Changing a nanobody against a bacterial KTSC domain protein

The starting design is a 123-residue nanobody that rests its CDR1 and CDR3 loops against a bacterial KTSC domain-containing protein. CDR1 meets a helix, while CDR3 lies across the neighbouring strands and loops. Every structure and outcome here is a computer prediction, and none is a laboratory measurement.

The target, which may be one domain of a larger protein: MIVKFKGNSLGYSDLSEDQLYCVIGIEADHFRLLNDSGKPYLYPPEGFDIVDPREPEDWINQFGENGERYSYPGPLNQVGFFEDFFDRKHQQVSMFWRIVNRNLSKAA

The starting nanobody: QVQLQESGGGLVQAGGSLRLSCAASGRTSSLRAMGWFRQAPGKEREFVTAINWSDGSTNYADSVKGRFTISRDNAKNTAYLQMNSLKPEDTAVYYCAGLRNDGPLNYRFFLYWGQGTQVTVSS

In CDR1, Arg27 forms a salt bridge with target Asp84, and Ser29 hydrogen-bonds to target Asp87. The target's Glu83 lies against binder Arg27 and Ser30 and hydrogen-bonds to the backbone of framework Gln1.

In CDR3, Arg100 pairs with target Glu27 and Asp102 with target Arg32. Asp102 also touches target Phe86 and makes a backbone-to-backbone hydrogen bond with target Leu42. Further along, Pro104 nestles against target Tyr12 and Tyr43, Asn106 meets Tyr12 and hydrogen-bonds to the backbone of target Leu10, and Phe109 leans on target His30. Each step changes the best design so far, called the reference, and is compared with it.

What happens when Gly103→Val, Arg108→Asn and Tyr112→Trp are made together in CDR3? Predicted binding is stronger, and all three changes enter the reference. Valine only grazes target Tyr41 and Leu42, as glycine does. Position 108 has no lasting contact in either form, and position 112 loses a faint touch on target Glu83. These contacts do not explain the gain, and no single change can take the credit.

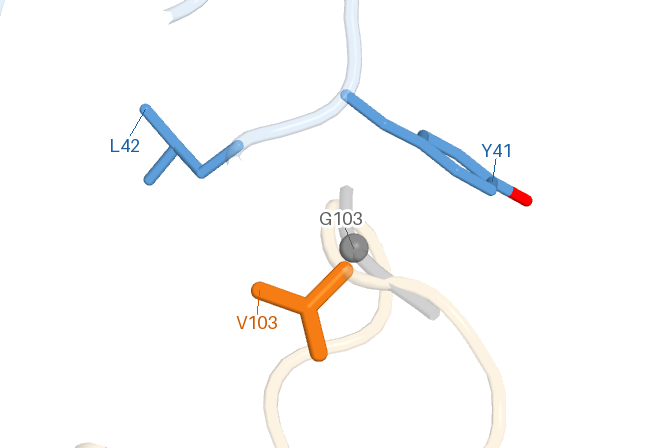
Gly103→Val beside target Tyr41 and Leu42, with the old side chain in gray, the new one in orange and target residues in blue. Only one of the repeated predictions is pictured each time, with dashes for its possible hydrogen bonds; a bond that most other predictions lack is treated as absent in the text.

What does Val103→Gln do at the same spot in CDR3? It scores above the reference and is carried forward. The longer, polar side chain still only brushes target Tyr41 and Leu42, but elsewhere binder Phe109 now settles against target Tyr12. The benefit may therefore be indirect, coming through the way the loop sits.

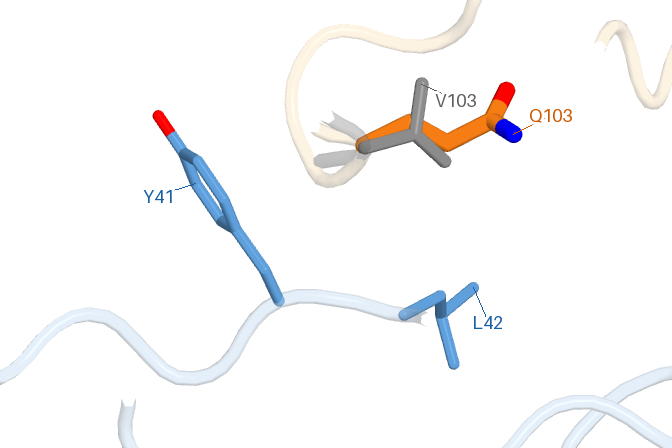
Val103→Gln with target Tyr41 and Leu42.

How does the design fare with Ser30→Asn in CDR1 plus Arg100→Asn and Asn106→Phe in CDR3? It ranks far lower, and the nanobody can no longer be placed reliably on the target. In the reference, Ser30 hardly reaches target Glu83, whereas Arg100 has its salt bridge to target Glu27 and Asn106 holds onto target Leu10 and Tyr12. Losing either CDR3 anchor could be costly, but this step cannot separate the three changes.

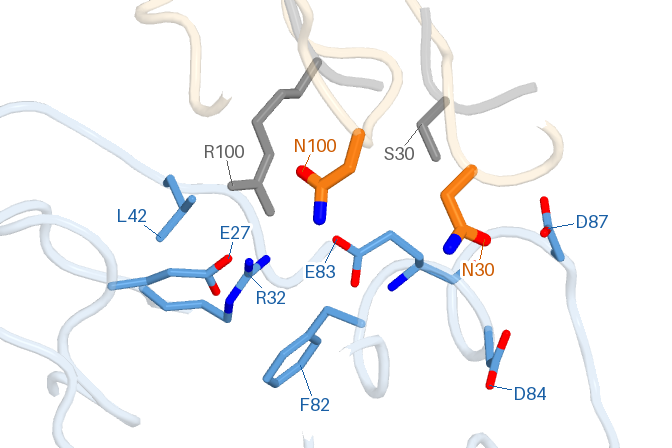
Arg100→Asn and Ser30→Asn among target residues including Glu27, Arg32 and Glu83.

And Arg100→Glu on its own? Predicted binding is far weaker, again without a trustworthy placement. The binder's arginine pairs with target Glu27 while tolerating the like charge of target Arg32 nearby. Glutamate could in principle pair with that target arginine, but it would also face the negative Glu27. The result suggests that complementing Glu27 is what matters at this position.

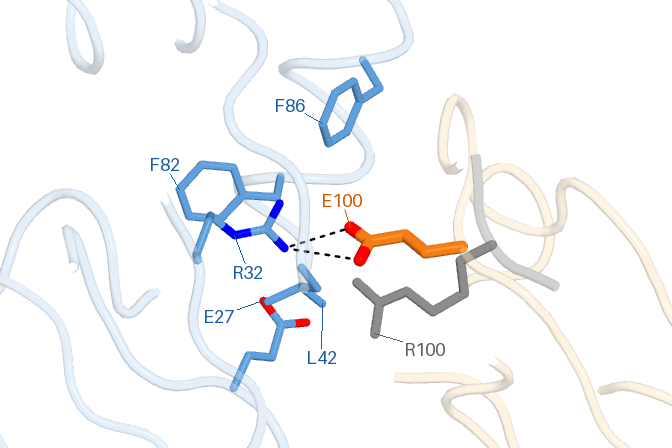
Arg100→Glu near target Glu27, Arg32, Leu42, Phe82 and Phe86.

What comes of Asp102→Glu, two residues along CDR3? The variant scores far below the reference, and its position on the target becomes uncertain. Aspartate bridges to target Arg32, fits against target Leu42 and Phe86, and bonds through its backbone to Leu42. Glutamate has the same charge and just one more methylene group. The likely lesson is that this site needs the short reach of aspartate to satisfy side chain and backbone at once.

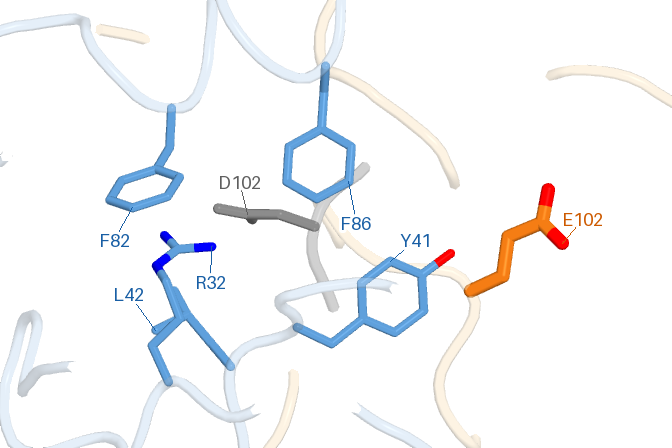
Asp102→Glu laid onto the earlier design's pose, with target Arg32, Leu42 and Phe86 among the residues drawn.

Over in CDR1, what is the effect of Arg27→Gly? The design falls far down the ranking. In the reference, binder Arg27 lies along target Glu83 and Asp84 and forms salt bridges with Asp84 and Asp87, despite the nearby positive charge of target Lys89. Glycine keeps only a trace of contact with Glu83. The loss probably reflects the removal of a positive partner for this acidic helix.

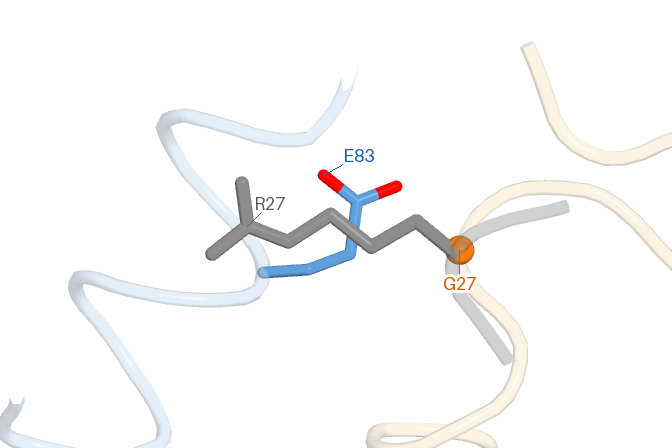
Arg27→Gly beside target Glu83, with the old binder laid onto the new pose.

What if the change is Arg27→Glu? Predicted binding is much weaker, and no dependable arrangement of the complex emerges. In the reference geometry, glutamate would bring a negative charge up to target Glu83, Asp84 and Asp87. Repulsion there plausibly outweighs any attraction to target Lys89.

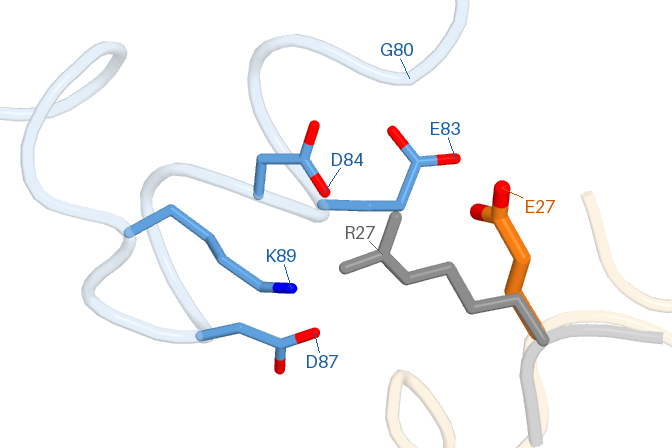
Arg27→Glu laid onto the earlier design's pose, near target Glu83, Asp84, Asp87 and Lys89.

Where does Arg27→Leu land? It lands below the reference. Leucine cannot form the salt bridges to target Asp84 and Asp87, and it finds no consistent contact of its own. Elsewhere, binder Arg100 gains a salt bridge with target Glu83, and binder Trp112 comes to rest on target Ala28. Those additions may soften the loss, but they do not appear to replace the arginine.

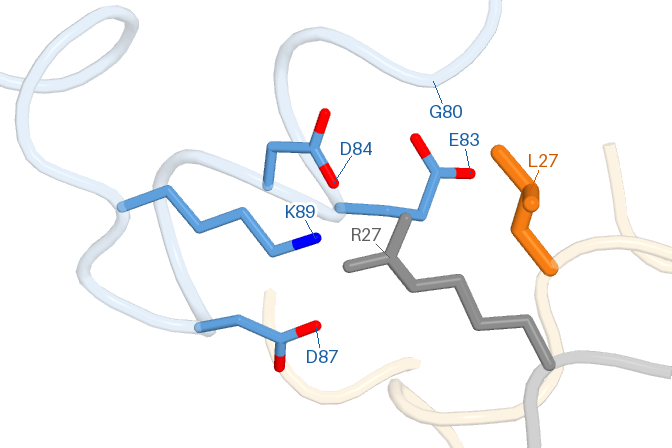
Arg27→Leu with target Gly80, Glu83, Asp84, Asp87 and Lys89.

How does Arg27→Lys compare? Its predicted binding is weaker, so arginine stays. Lysine keeps the salt bridges to target Asp84 and Asp87, still lies along Glu83 and remains near Lys89, but it loses the close fit against Asp84. Positive charge seems to be only part of the requirement. Arginine's broad, flat guanidinium group may cover this patch better than lysine's compact amine.

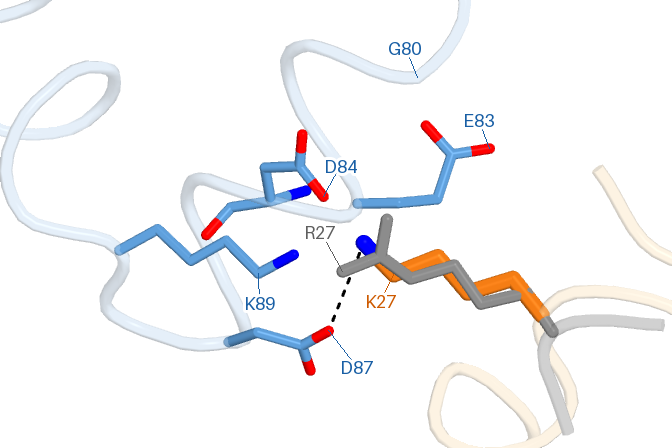
Arg27→Lys alongside target Gly80, Glu83, Asp84, Asp87 and Lys89.

Back in CDR3, what follows from Phe109→Asp? The design scores far above the reference and takes its place. Phenylalanine rests against target Tyr12 and Pro44. Aspartate keeps the Pro44 contact and trades Tyr12 for target His30, which it both touches and hydrogen-bonds to. Binder Arg27 also gains a hydrogen bond to the backbone of target Glu83. A carboxylate is a natural partner for a histidine ring, and that specific polar pairing appears to be worth more here than aromatic bulk.

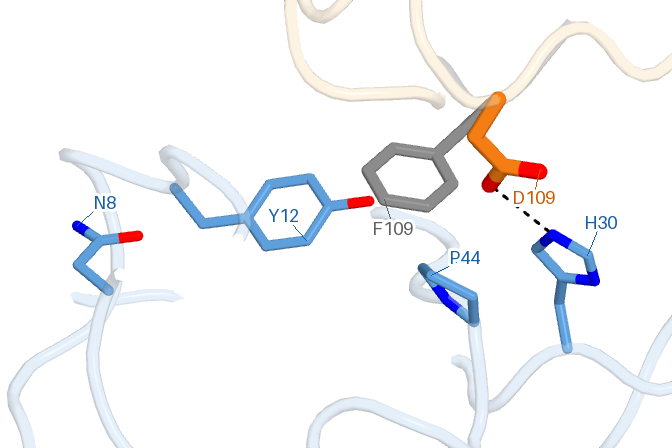
Phe109→Asp with target Asn8, Tyr12, His30 and Pro44.

What does Ser29→Arg bring to CDR1? The ranking is essentially unchanged, and the reference keeps serine. By now Ser29 only skims target Asp87, and arginine does the same. Placing a positive residue near an acidic one does not guarantee a salt bridge.

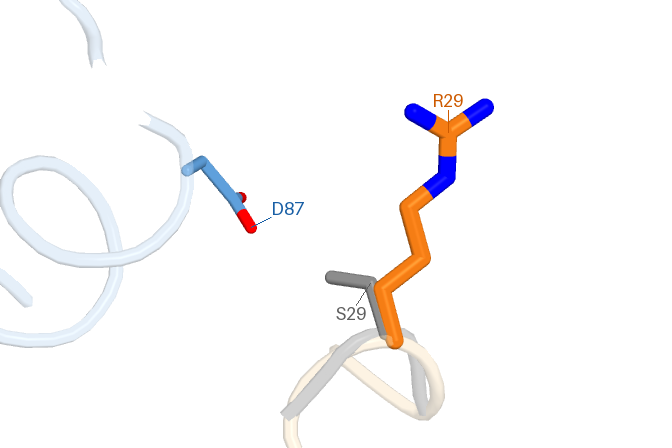
Ser29→Arg beside target Asp87.

What happens with Gln103→Gly, which restores the starting residue in CDR3? Predicted binding drops sharply, and the nanobody has no convincing placement. Glutamine makes only glancing contact with target Tyr41 and Leu42, so direct contacts do not account for this. Glycine may let the loop move too freely. Since the starting design does sit on the target with Gly103, the size of that effect may depend on the other changes made since.

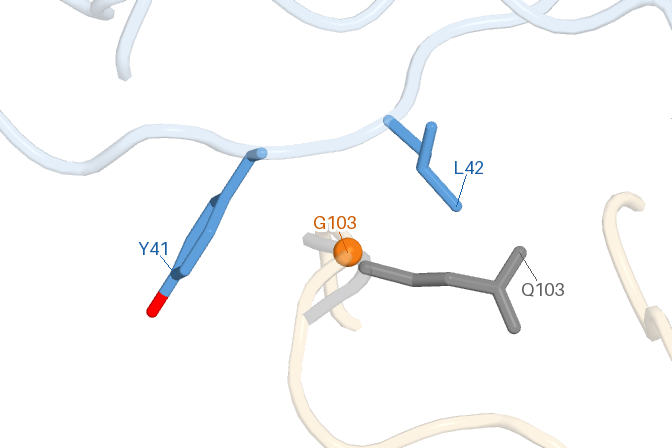
Gln103→Gly next to target Tyr41 and Leu42.

How does the current reference respond to Arg27→Ile in CDR1? The variant ranks far lower. Isoleucine holds no stable contact with the target, giving up the salt bridges to Asp84 and Asp87, the backbone hydrogen bond to Glu83 and the close fit along the helix. As with leucine, a hydrophobic side chain seems to offer little to this charged surface.

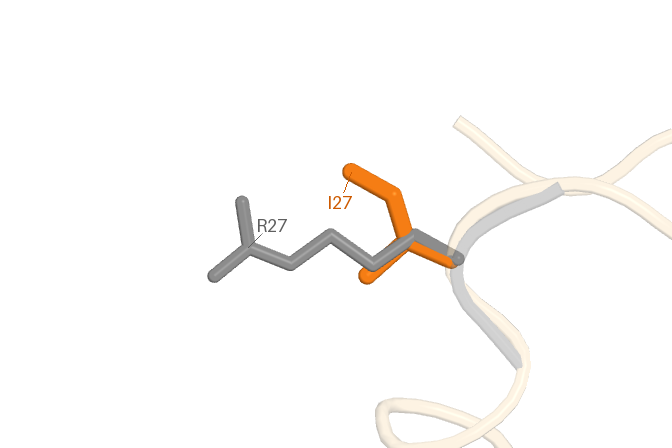
Arg27→Ile with the old binder laid onto the new pose and no target residue close enough to be drawn.

What about Asn101→Leu, between Arg100 and Asp102 in CDR3? It scores about level with the reference, which keeps asparagine. Both side chains sit at the fringe of target Tyr41 and Phe86. Leucine could suit such aromatic neighbours, but it apparently does not come close enough to benefit.

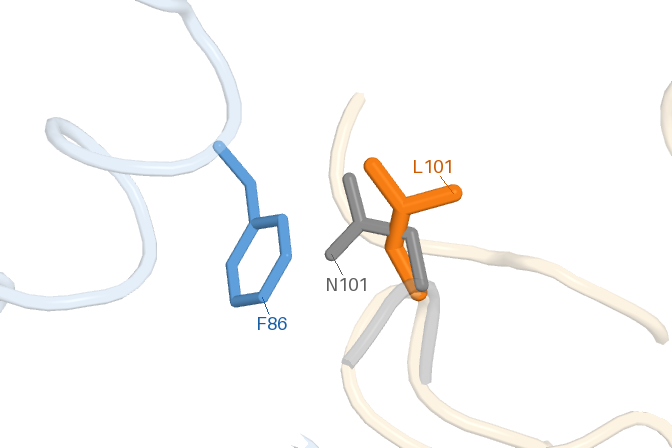
Asn101→Leu near target Phe86.

How does Asp109→Leu play out in CDR3? Predicted binding is far weaker. Leucine loses the hydrogen bond and contact with target His30 and lies against target Tyr12 and Pro44, much as phenylalanine does. Binder Pro104 also loses its contact with Tyr12. Both hydrophobic residues tried at 109 fare much worse than aspartate, which supports the idea that the His30 pairing drives the preference.

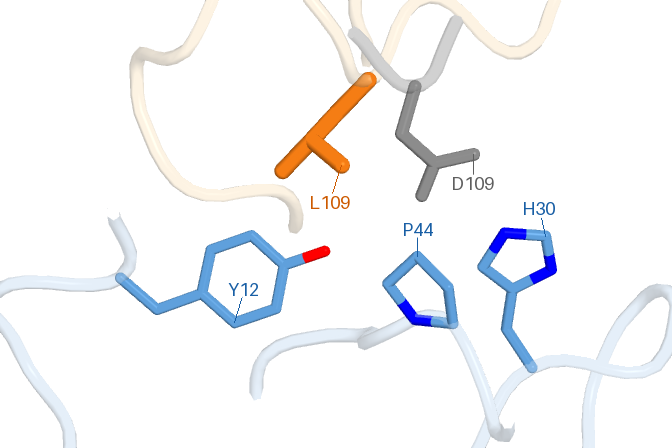
Asp109→Leu with target Tyr12, His30 and Pro44.

What do Arg100→Trp, Asp102→Phe and Asp109→Ile do together in CDR3? They score far below the reference and leave the binding geometry unresolved. Bulky hydrophobic groups replace the side chains that pair with target Glu27, Arg32 and His30. The damage cannot be assigned to one change, though single changes have shown each position to be sensitive.

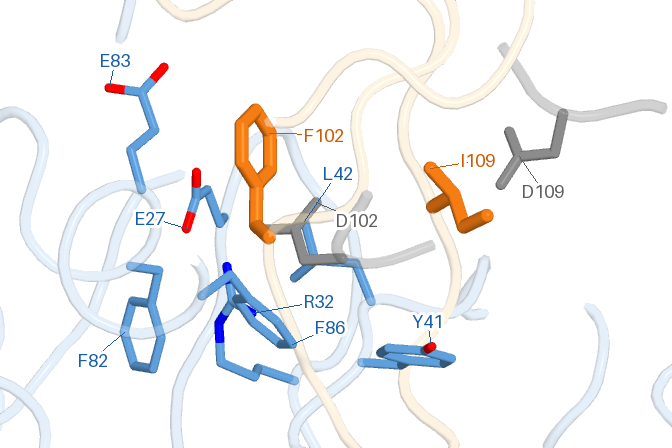
Asp102→Phe and Asp109→Ile laid onto the earlier design's pose, with target residues including Glu27, Arg32, Leu42 and Phe86.

The best design overall is the reference established by Phe109→Asp. It differs from the start by Gly103→Gln, Arg108→Asn, Phe109→Asp and Tyr112→Trp, ranks far higher, and has a confidently predicted interface.

Its sequence: QVQLQESGGGLVQAGGSLRLSCAASGRTSSLRAMGWFRQAPGKEREFVTAINWSDGSTNYADSVKGRFTISRDNAKNTAYLQMNSLKPEDTAVYYCAGLRNDQPLNYNDFLWWGQGTQVTVSS

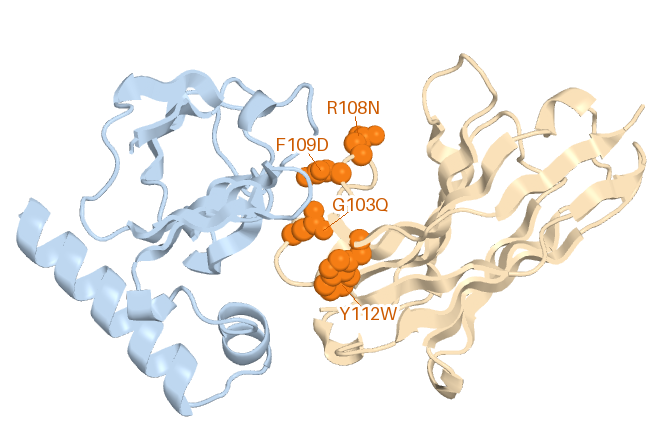
The whole final complex, with the target in pale blue, the binder in pale orange and the side chains that differ from the start as orange spheres.

The predictions favor a binder that meets this target's charged and polar groups with closely fitted partners. In CDR1, that means arginine at 27 against the acidic helix bearing Glu83, Asp84 and Asp87. In CDR3, it means arginine at 100 for target Glu27, aspartate at 102 for target Arg32 and Leu42, and aspartate at 109 for target His30. Glutamine is the preferred residue among those tried at 103, perhaps for its effect on loop shape.

Around these anchors, binder Pro104 sits among target Tyr12, Tyr41 and Tyr43, binder Asn106 bonds to the backbone of target Leu10, the binder's own Arg32 bonds to target Tyr41, and binder Leu111 touches target His30, although none of these is tested alone. Binder positions 29 and 101 each tolerate the one change tried. The predictions argue against reversing the charge at 27 or 100, putting hydrophobic residues at 27 or 109, and using glycine at 27 or 103. Even lysine at 27 and glutamate at 102 weaken predicted binding, so side-chain length and shape need as much care as charge.